# Reading a nanobody's interface with a BolA family regulator

The target is a BolA family transcriptional regulator from Alphaproteobacteria: MTVKKNIEKKLNNQLQPTLLEVIDESALHAGHAHSRPEGETHFRVRVASSAFNDISRIAAHRMVHDIIKDELSGPIHALSLETIKP

The starting binder is a nanobody (VHH): EVQLVESGGGQVETGGSLRLSCQASGSWSSIIRIAWFRQRPGKEREFVATILLRIGFTTYGSSVKGRFTISRDNAKSTVYLQMNSLKPEDTAVYYCYAEEKNRRSWGQGTQVTVSS

Structure prediction before any mutation:
């Protein structure tokens, strides 16, 4: 299962989002010293979930980071994250 | 339809402890998170703590962090709020709240009174 698919599975299962976009942006970093030819190192994530209601943006970001911590500690070099209250 | 029933409220002295329970009936698996809110006399309802049911991630309001602990028991469809080092300003009606994708459910509340 790709890193992208794994992130999507975890966020869907844990947050039941009304919006989920997981975009592998690794091609934007191709040819840089830190990029990898196989990709899946740079992600943009936008997620809308009622799980974010009544908590701070920082807490919502921590929640997402906890859900996908394996991917963040492994293949991912950079994450751009947007948490949205529906 | 999820229904929530709070219990465990009561009267306790300053510095004491209480454990509130929130039992959910209906579709436990549809609940994204459960939260506790409280309403002090003459004040608006305020956030106390929440737990994301599937992974157990917790977040607390600043006034209760370090003193209160939210937890879950999936087998009993129950969420707990352990309240330690209670203060008179913790006196309130405590409400359990459940968030589903398109639905919000509230319990009827349980009174907590902390005497000096």
């Amino acid at each position: 299962m790709t890193v992208k698919k794994n992130i999507e599975k975890k966020l869907n299962n844990q947050l039941q989002p009304t919006l989920l976009e997981v975009i592998d942006e690794s091609a934007l970093h191709a040819g840089h010293a830190h990029s990898r030819p196989e990709g899946e190192t740079h992600f943009r994530v936008r997620v809308a979930s009622s799980a974010f209601n009544d908590i701070s943006r920082i807490a919502a970001h921590r929640m997402v980071h906890d859900i996908i911590k394996d991917e963040l500690s492994g293949p991912i070099h950079a994450l751009s994250l947007e948490t949205i209250k529906p | 339809e999820v229904q929530l029933v709070e219990s465990g409220g009561g009267q306790v002295e300053t510095g004491g402890s209480l454990r509130l329970s929130c039992q959910a009936s209906g579709s436990w698996s549809s609940i994204i998170r459960i939260a506790w809110f409280r309403q002090r006399p003459g004040k608006e309802r305020e956030f106390v703590a929440t737990i994301l049911l599937r992974i157990g991630f917790t977040t607390y309001g600043s006034s209760v962090k370090g003193r209160f602990t939210i937890s879950r028991d999936n087998a009993k469809s129950t969420v707990y709020l352990q309240m330690n080092s209670l203060k008179p300003e913790d006196t309130a009606v405590y409400y359990c709240y459940a968030e589903e994708k398109n639905r919000r459910s509230w319990g009827q509340g349980t009174q907590v009174t902390v005497s000096s």

The site spans target Asn13 to Thr18, Ser49 to Ile55, and a helical stretch from Ala59 to Ile67. Numbering runs sequentially along each chain and follows no antibody scheme. All structures and outcomes here are computational estimates, and none has been measured.

Each candidate is made from the best design so far, called the reference, and compared with it.

## 1. Position 33

What happens when binder Arg33, in CDR1, changes to His? The modelled interface deteriorates. Arg33 forms a salt bridge with target Asp54 and a hydrogen bond to the backbone of target Asn53. Histidine, shorter and mostly neutral, probably cannot do both, though this candidate has no reliable pose to inspect.

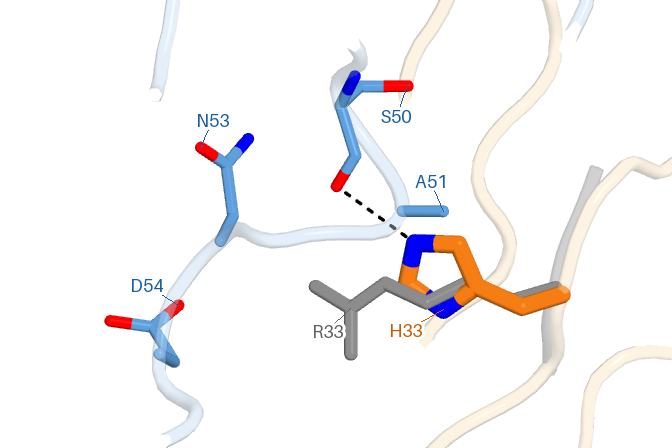
Arg33 to His near target Asn53 and Asp54, with the old side chain gray, the new one orange and target residues blue. The close-ups each come from a single predicted structure, whose polar contacts are dashed; only those that persist from model to model count as bonds in the text.

## 2. Positions 33 and 101

What about Arg33 to Gln, with Lys101 to Gln in CDR3? This is expected to be a weaker binder, and its placement is uncertain. Lys101 only grazes the target, so losing the charge that pairs with target Asp54 seems the likelier cause.

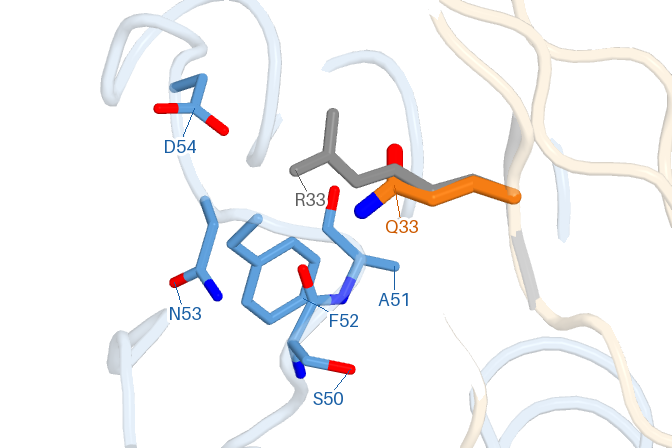
Arg33 to Gln, overlaid on the reference pose near target Asn53 and Asp54.

## 3. Position 52

How does Leu52 to Val in CDR2 fare? The modelled interface improves greatly, and this becomes the reference. Leucine lies against target Leu15 and Met63, while valine meets Ala51 and Met63.

Its neighbours adjust too. Binder Arg54 gains target Gln16, binder Ile55 gains target Met63, and binder Phe57 trades target Arg62 and Asp66 for Ala59. The smaller side chain may let the loop settle more comfortably.

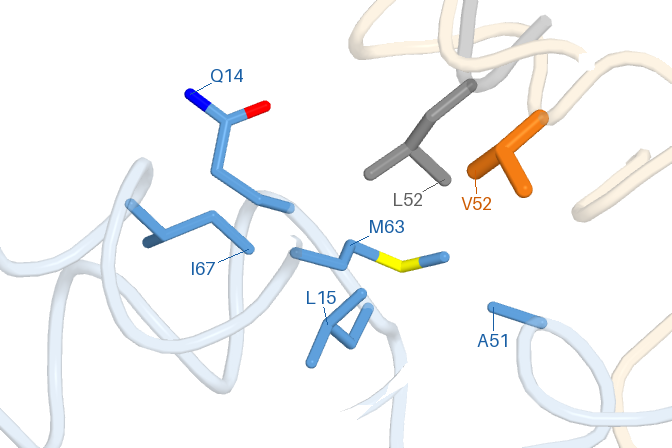
Leu52 to Val among target Leu15, Ala51 and Met63.

## 4. Positions 52 and 55

What follows from Val52 to Ile with Ile55 to Lys, both in CDR2? A much weaker binder is expected, with no dependable pose. In the reference, binder Ile55 rests against target Gln14, Met63 and Ile67. A charge may be costly on that largely nonpolar patch, and the added bulk at 52 could contribute.

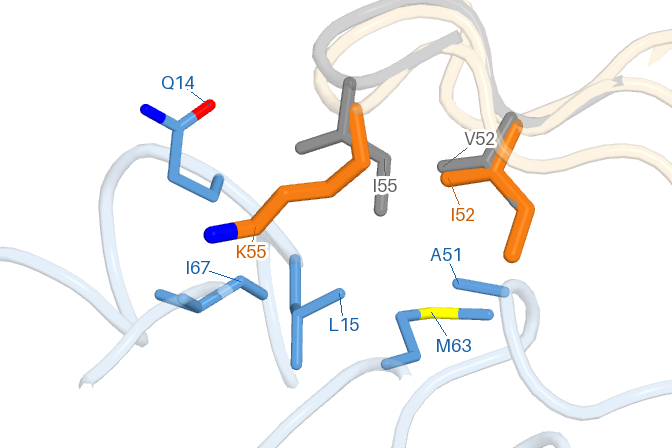
Val52 to Ile and Ile55 to Lys, overlaid on the reference pose near target Met63 and Ile67.

## 5. Positions 57 and 59

How does CDR2 respond to Phe57 to Trp and Thr59 to Phe? The modelled interface improves, and both changes join the reference. Trp57 keeps the contacts with target Ala59 and Met63, adds target Ile55 and hydrogen-bonds to Asp66. Phe59 touches target Ile55, as threonine does, and also reaches Ala59. The larger rings plausibly cover more nonpolar surface, but their contributions cannot be separated.

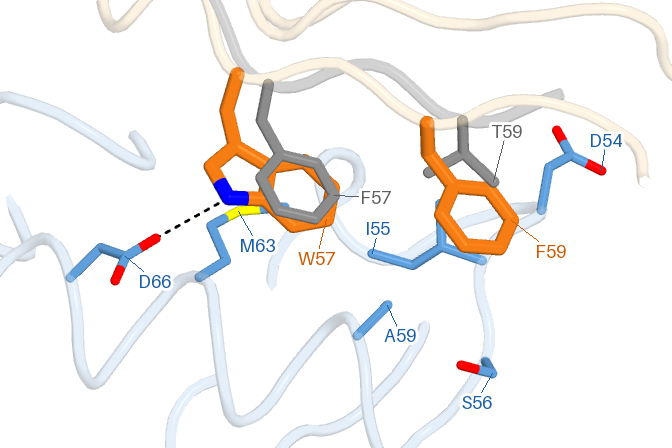
Phe57 to Trp and Thr59 to Phe beside target Ile55, Ala59, Met63 and Asp66.

## 6. Positions 59 and 100

What if Phe59 to Leu accompanies Glu100 to Gly in CDR3? The modelled interface deteriorates sharply. Leu59 keeps target Ile55 but loses Ala59, while Gly100 gains a backbone hydrogen bond to target Ser50. Binder Arg33 loses its hydrogen bond to target Asn53, and binder Glu99 comes close to the like charge of target Asp54. Reduced packing, a shifted CDR3 or both could be responsible.

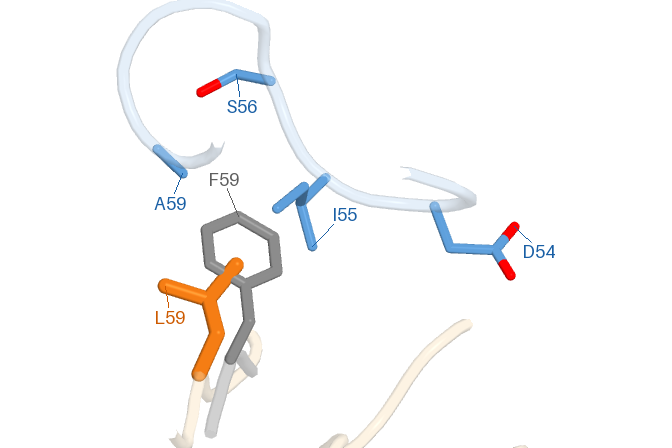
Phe59 to Leu beside target Ile55 and Ala59.

## 7. Positions 52 and 57

Where do Val52 to Ile and Trp57 to Tyr lead? The candidate is expected to be a weaker binder. Ile52 meets the same target residues as valine. Tyr57 retains only target Met63, giving up Ile55, Ala59 and the hydrogen bond to Asp66. That suggests the smaller ring matters, although binder Arg54 also loses a hydrogen bond to target Gln16 and neither change is isolated.

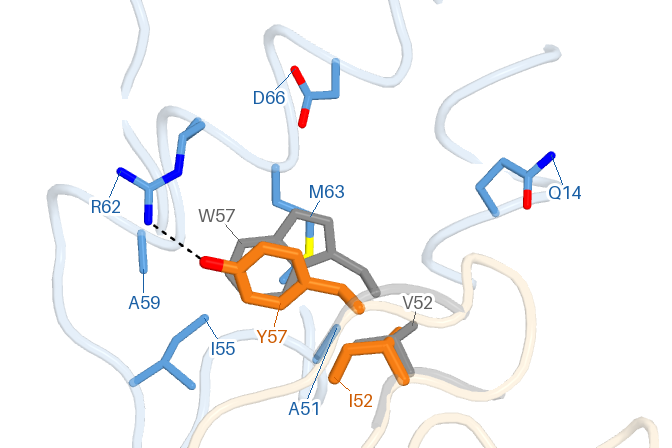
Val52 to Ile and Trp57 to Tyr near target Ala51, Met63 and Asp66.

## 8. Position 54

What does Arg54 to Tyr do in CDR2? It makes the modelled interface much worse. Arginine hydrogen-bonds to target Gln16 and the backbone of Asn13, whereas tyrosine simply leans on Gln14. Binder Arg33 also loses its bond to the target Asn53 backbone. This polar edge appears to suit a long, flexible hydrogen-bond donor.

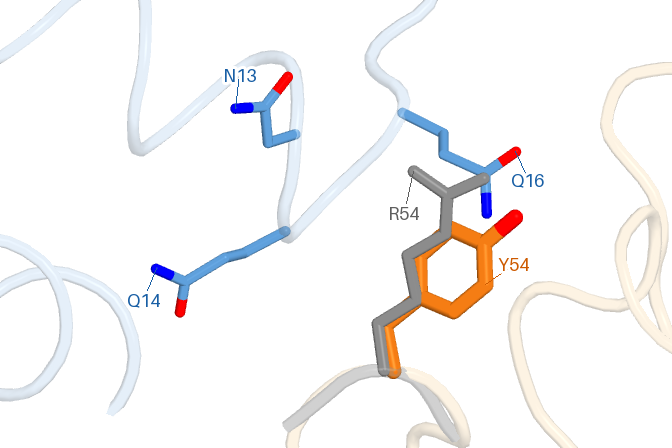
Arg54 to Tyr beside target Asn13, Gln14 and Gln16.

## 9. Position 101

How does Lys101 to Leu compare? The modelled interface is about as good as before, so the reference stands. Lysine rests on target Thr18, while leucine only brushes Gln16 and Thr18. That contact seems to contribute little.

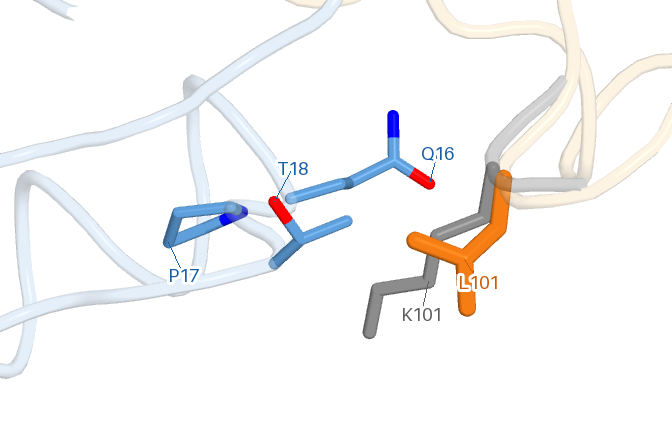
Lys101 to Leu near target Gln16, Pro17 and Thr18.

## 10. Positions 32 and 33

What comes of Ile32 to Asp with Arg33 to Gln in CDR1? This is expected to be a far weaker binder, and it cannot be placed reliably. Ile32 normally fits against target Gln16, Ser50 and Ala51, where aspartate might bury a charge. Glutamine at 33 also cannot supply the salt bridge to target Asp54.

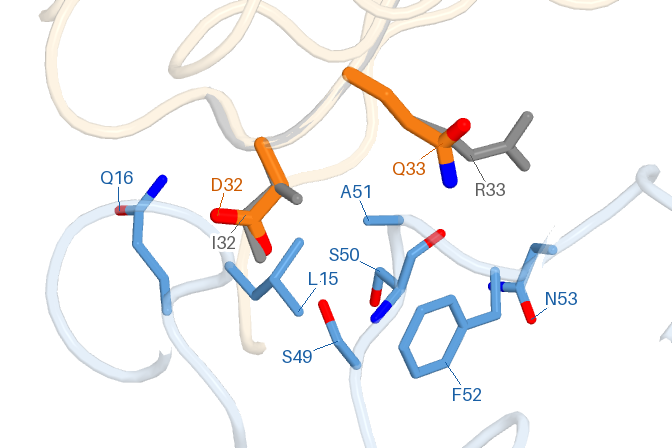
Ile32 to Asp and Arg33 to Gln, overlaid on the reference pose near target Gln16, Ser50, Ala51 and Asn53.

## 11. Positions 57 and 59

What is the effect of Trp57 to Leu and Phe59 to Val? The modelled interface deteriorates greatly, leaving no trustworthy pose. The reference's rings together cover target Ile55, Ala59 and Met63. Both replacements are nonpolar but smaller, which suggests that this patch needs reach as well as hydrophobicity.

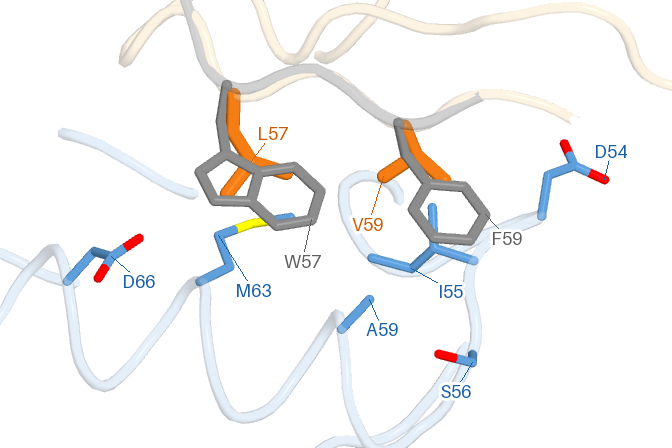
Trp57 to Leu and Phe59 to Val, overlaid on the reference pose near target Ile55, Ala59 and Met63.

## 12. Positions 33 and 59

And Arg33 to Val together with Phe59 to Glu? A much weaker binder is predicted, with its position unresolved. Valine cannot reproduce arginine's salt bridge or its hydrogen bonds to the target backbone. Glutamate would bring a charge to nonpolar target Ile55 and Ala59. Either could account for the decline.

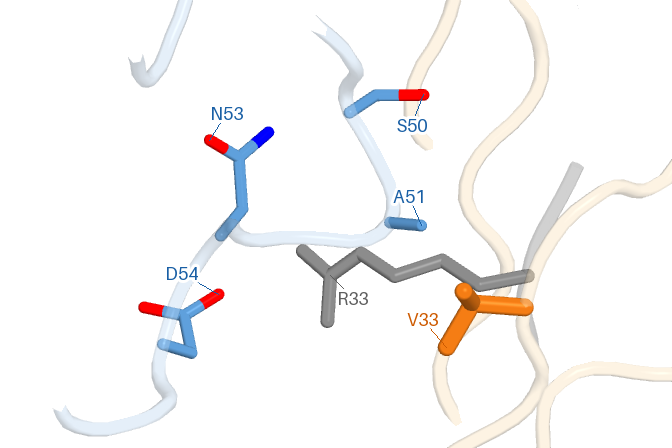
Arg33 to Val near target Ser50, Asn53 and Asp54.

## 13. Position 30

What happens with Ser30 to Gly in CDR1? The modelled interface holds roughly steady, and the reference keeps serine. Both residues merely skim target Gln16, so there is probably little to gain or lose.

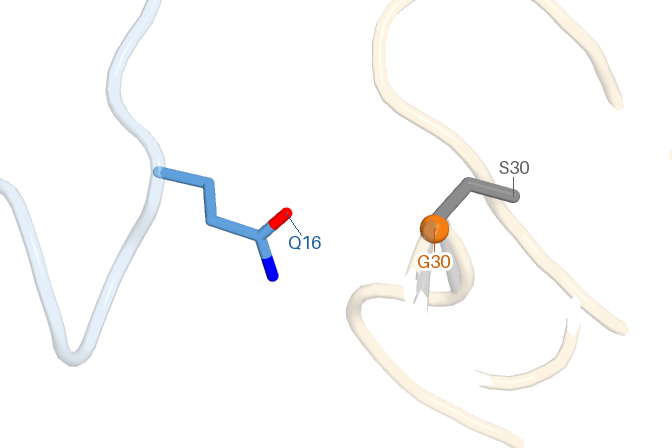
Ser30 to Gly beside target Gln16.

## 14. Position 55

How does binder Ile55 to Tyr turn out? The modelled interface deteriorates severely. Tyrosine keeps target Gln14 and Ile67 and adds a hydrogen bond to Asp66, but loses Met63. The new polar bond apparently fails to make up for the fit of a compact aliphatic side chain.

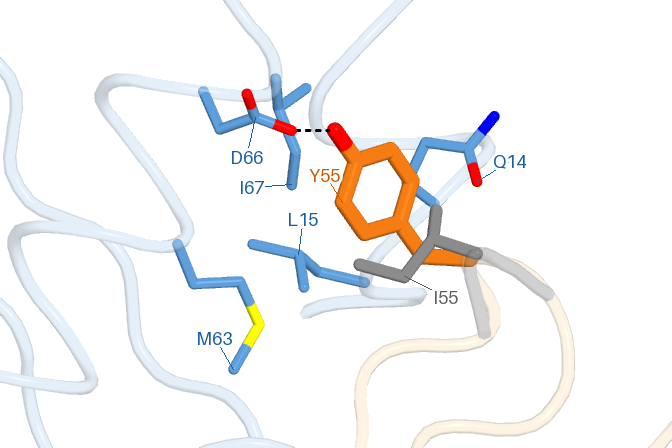
Ile55 to Tyr among target Gln14, Met63, Asp66 and Ile67.

## 15. Positions 55 and 104

What about binder Ile55 to Leu, with Arg104 to Lys in CDR3? This is expected to be a stronger binder, and both changes enter the reference. Leucine meets target Gln14, Met63 and Ile67, just as isoleucine does, while binder Phe59 now reaches target Met63. Neither residue at 104 makes a lasting contact. Subtle repacking is plausible, but the contacts do not establish which change helps.

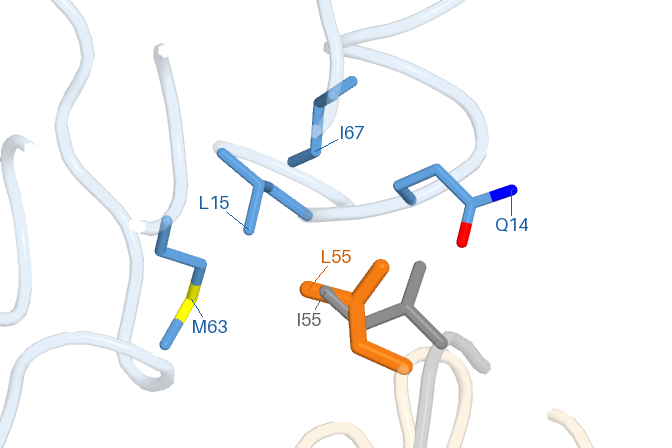
Ile55 to Leu among target Gln14, Met63 and Ile67.

## 16. Positions 32 and 54

What results from Ile32 to Asp with Arg54 to Leu? The modelled interface deteriorates greatly, and no pose is convincing. Aspartate puts a charge where isoleucine meets target Ala51, and leucine cannot make arginine's hydrogen bond to the target Asn13 backbone. Both may contribute.

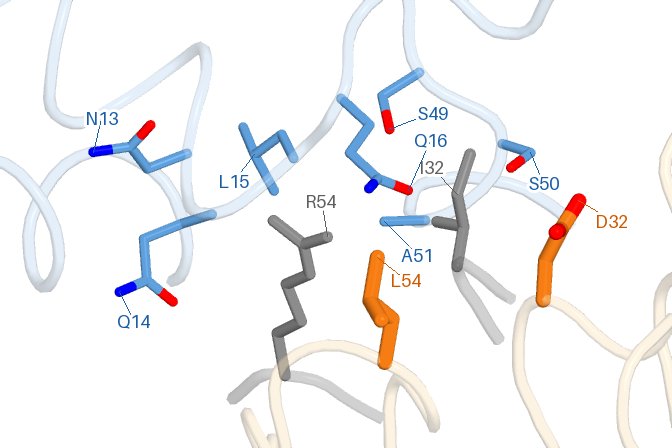
Ile32 to Asp and Arg54 to Leu, overlaid on the reference pose near target Asn13, Gln16 and Ala51.

## The resulting design

The best design is candidate 15, which carries Leu52 to Val, Ile55 to Leu, Phe57 to Trp, Thr59 to Phe and Arg104 to Lys. Its interface is confidently modelled, and it is expected to be a much stronger binder than the starting nanobody.

Its sequence is: EVQLVESGGGQVETGGSLRLSCQASGSWSSIIRIAWFRQRPGKEREFVATIVLRLGWTFYGSSVKGRFTISRDNAKSTVYLQMNSLKPEDTAVYYCYAEEKNRKSWGQGTQVTVSS

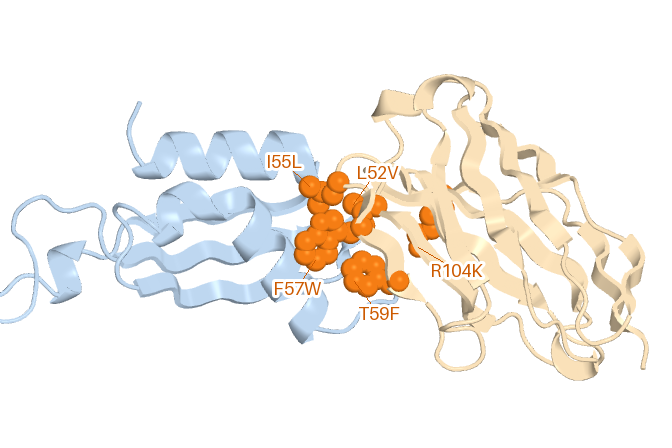
The final complex, with the target pale blue, the binder pale orange and the side chains that differ from the start as orange spheres.

## What this target wants

The predictions favor a nonpolar CDR2 surface centred on target Met63. They prefer a small valine at binder position 52, an aliphatic residue such as leucine at 55, and large aromatics at 57 and 59. In the final model, Trp57 lies against target Arg62, Met63 and Asp66, while Phe59 covers target Ile55, Ala59 and Met63.

Around that core, they favor keeping binder Ile32 against target Ala51, Arg33 paired with target Asp54, and Arg54 bonded to the target Asn13 backbone. Binder positions 30 and 101 tolerate the single changes tried.

The models argue against replacing either of those arginines or putting tyrosine at binder position 55. On the less direct evidence of paired changes, they also discourage charges at 32, 55 and 59, and smaller replacements for Trp57 and Phe59.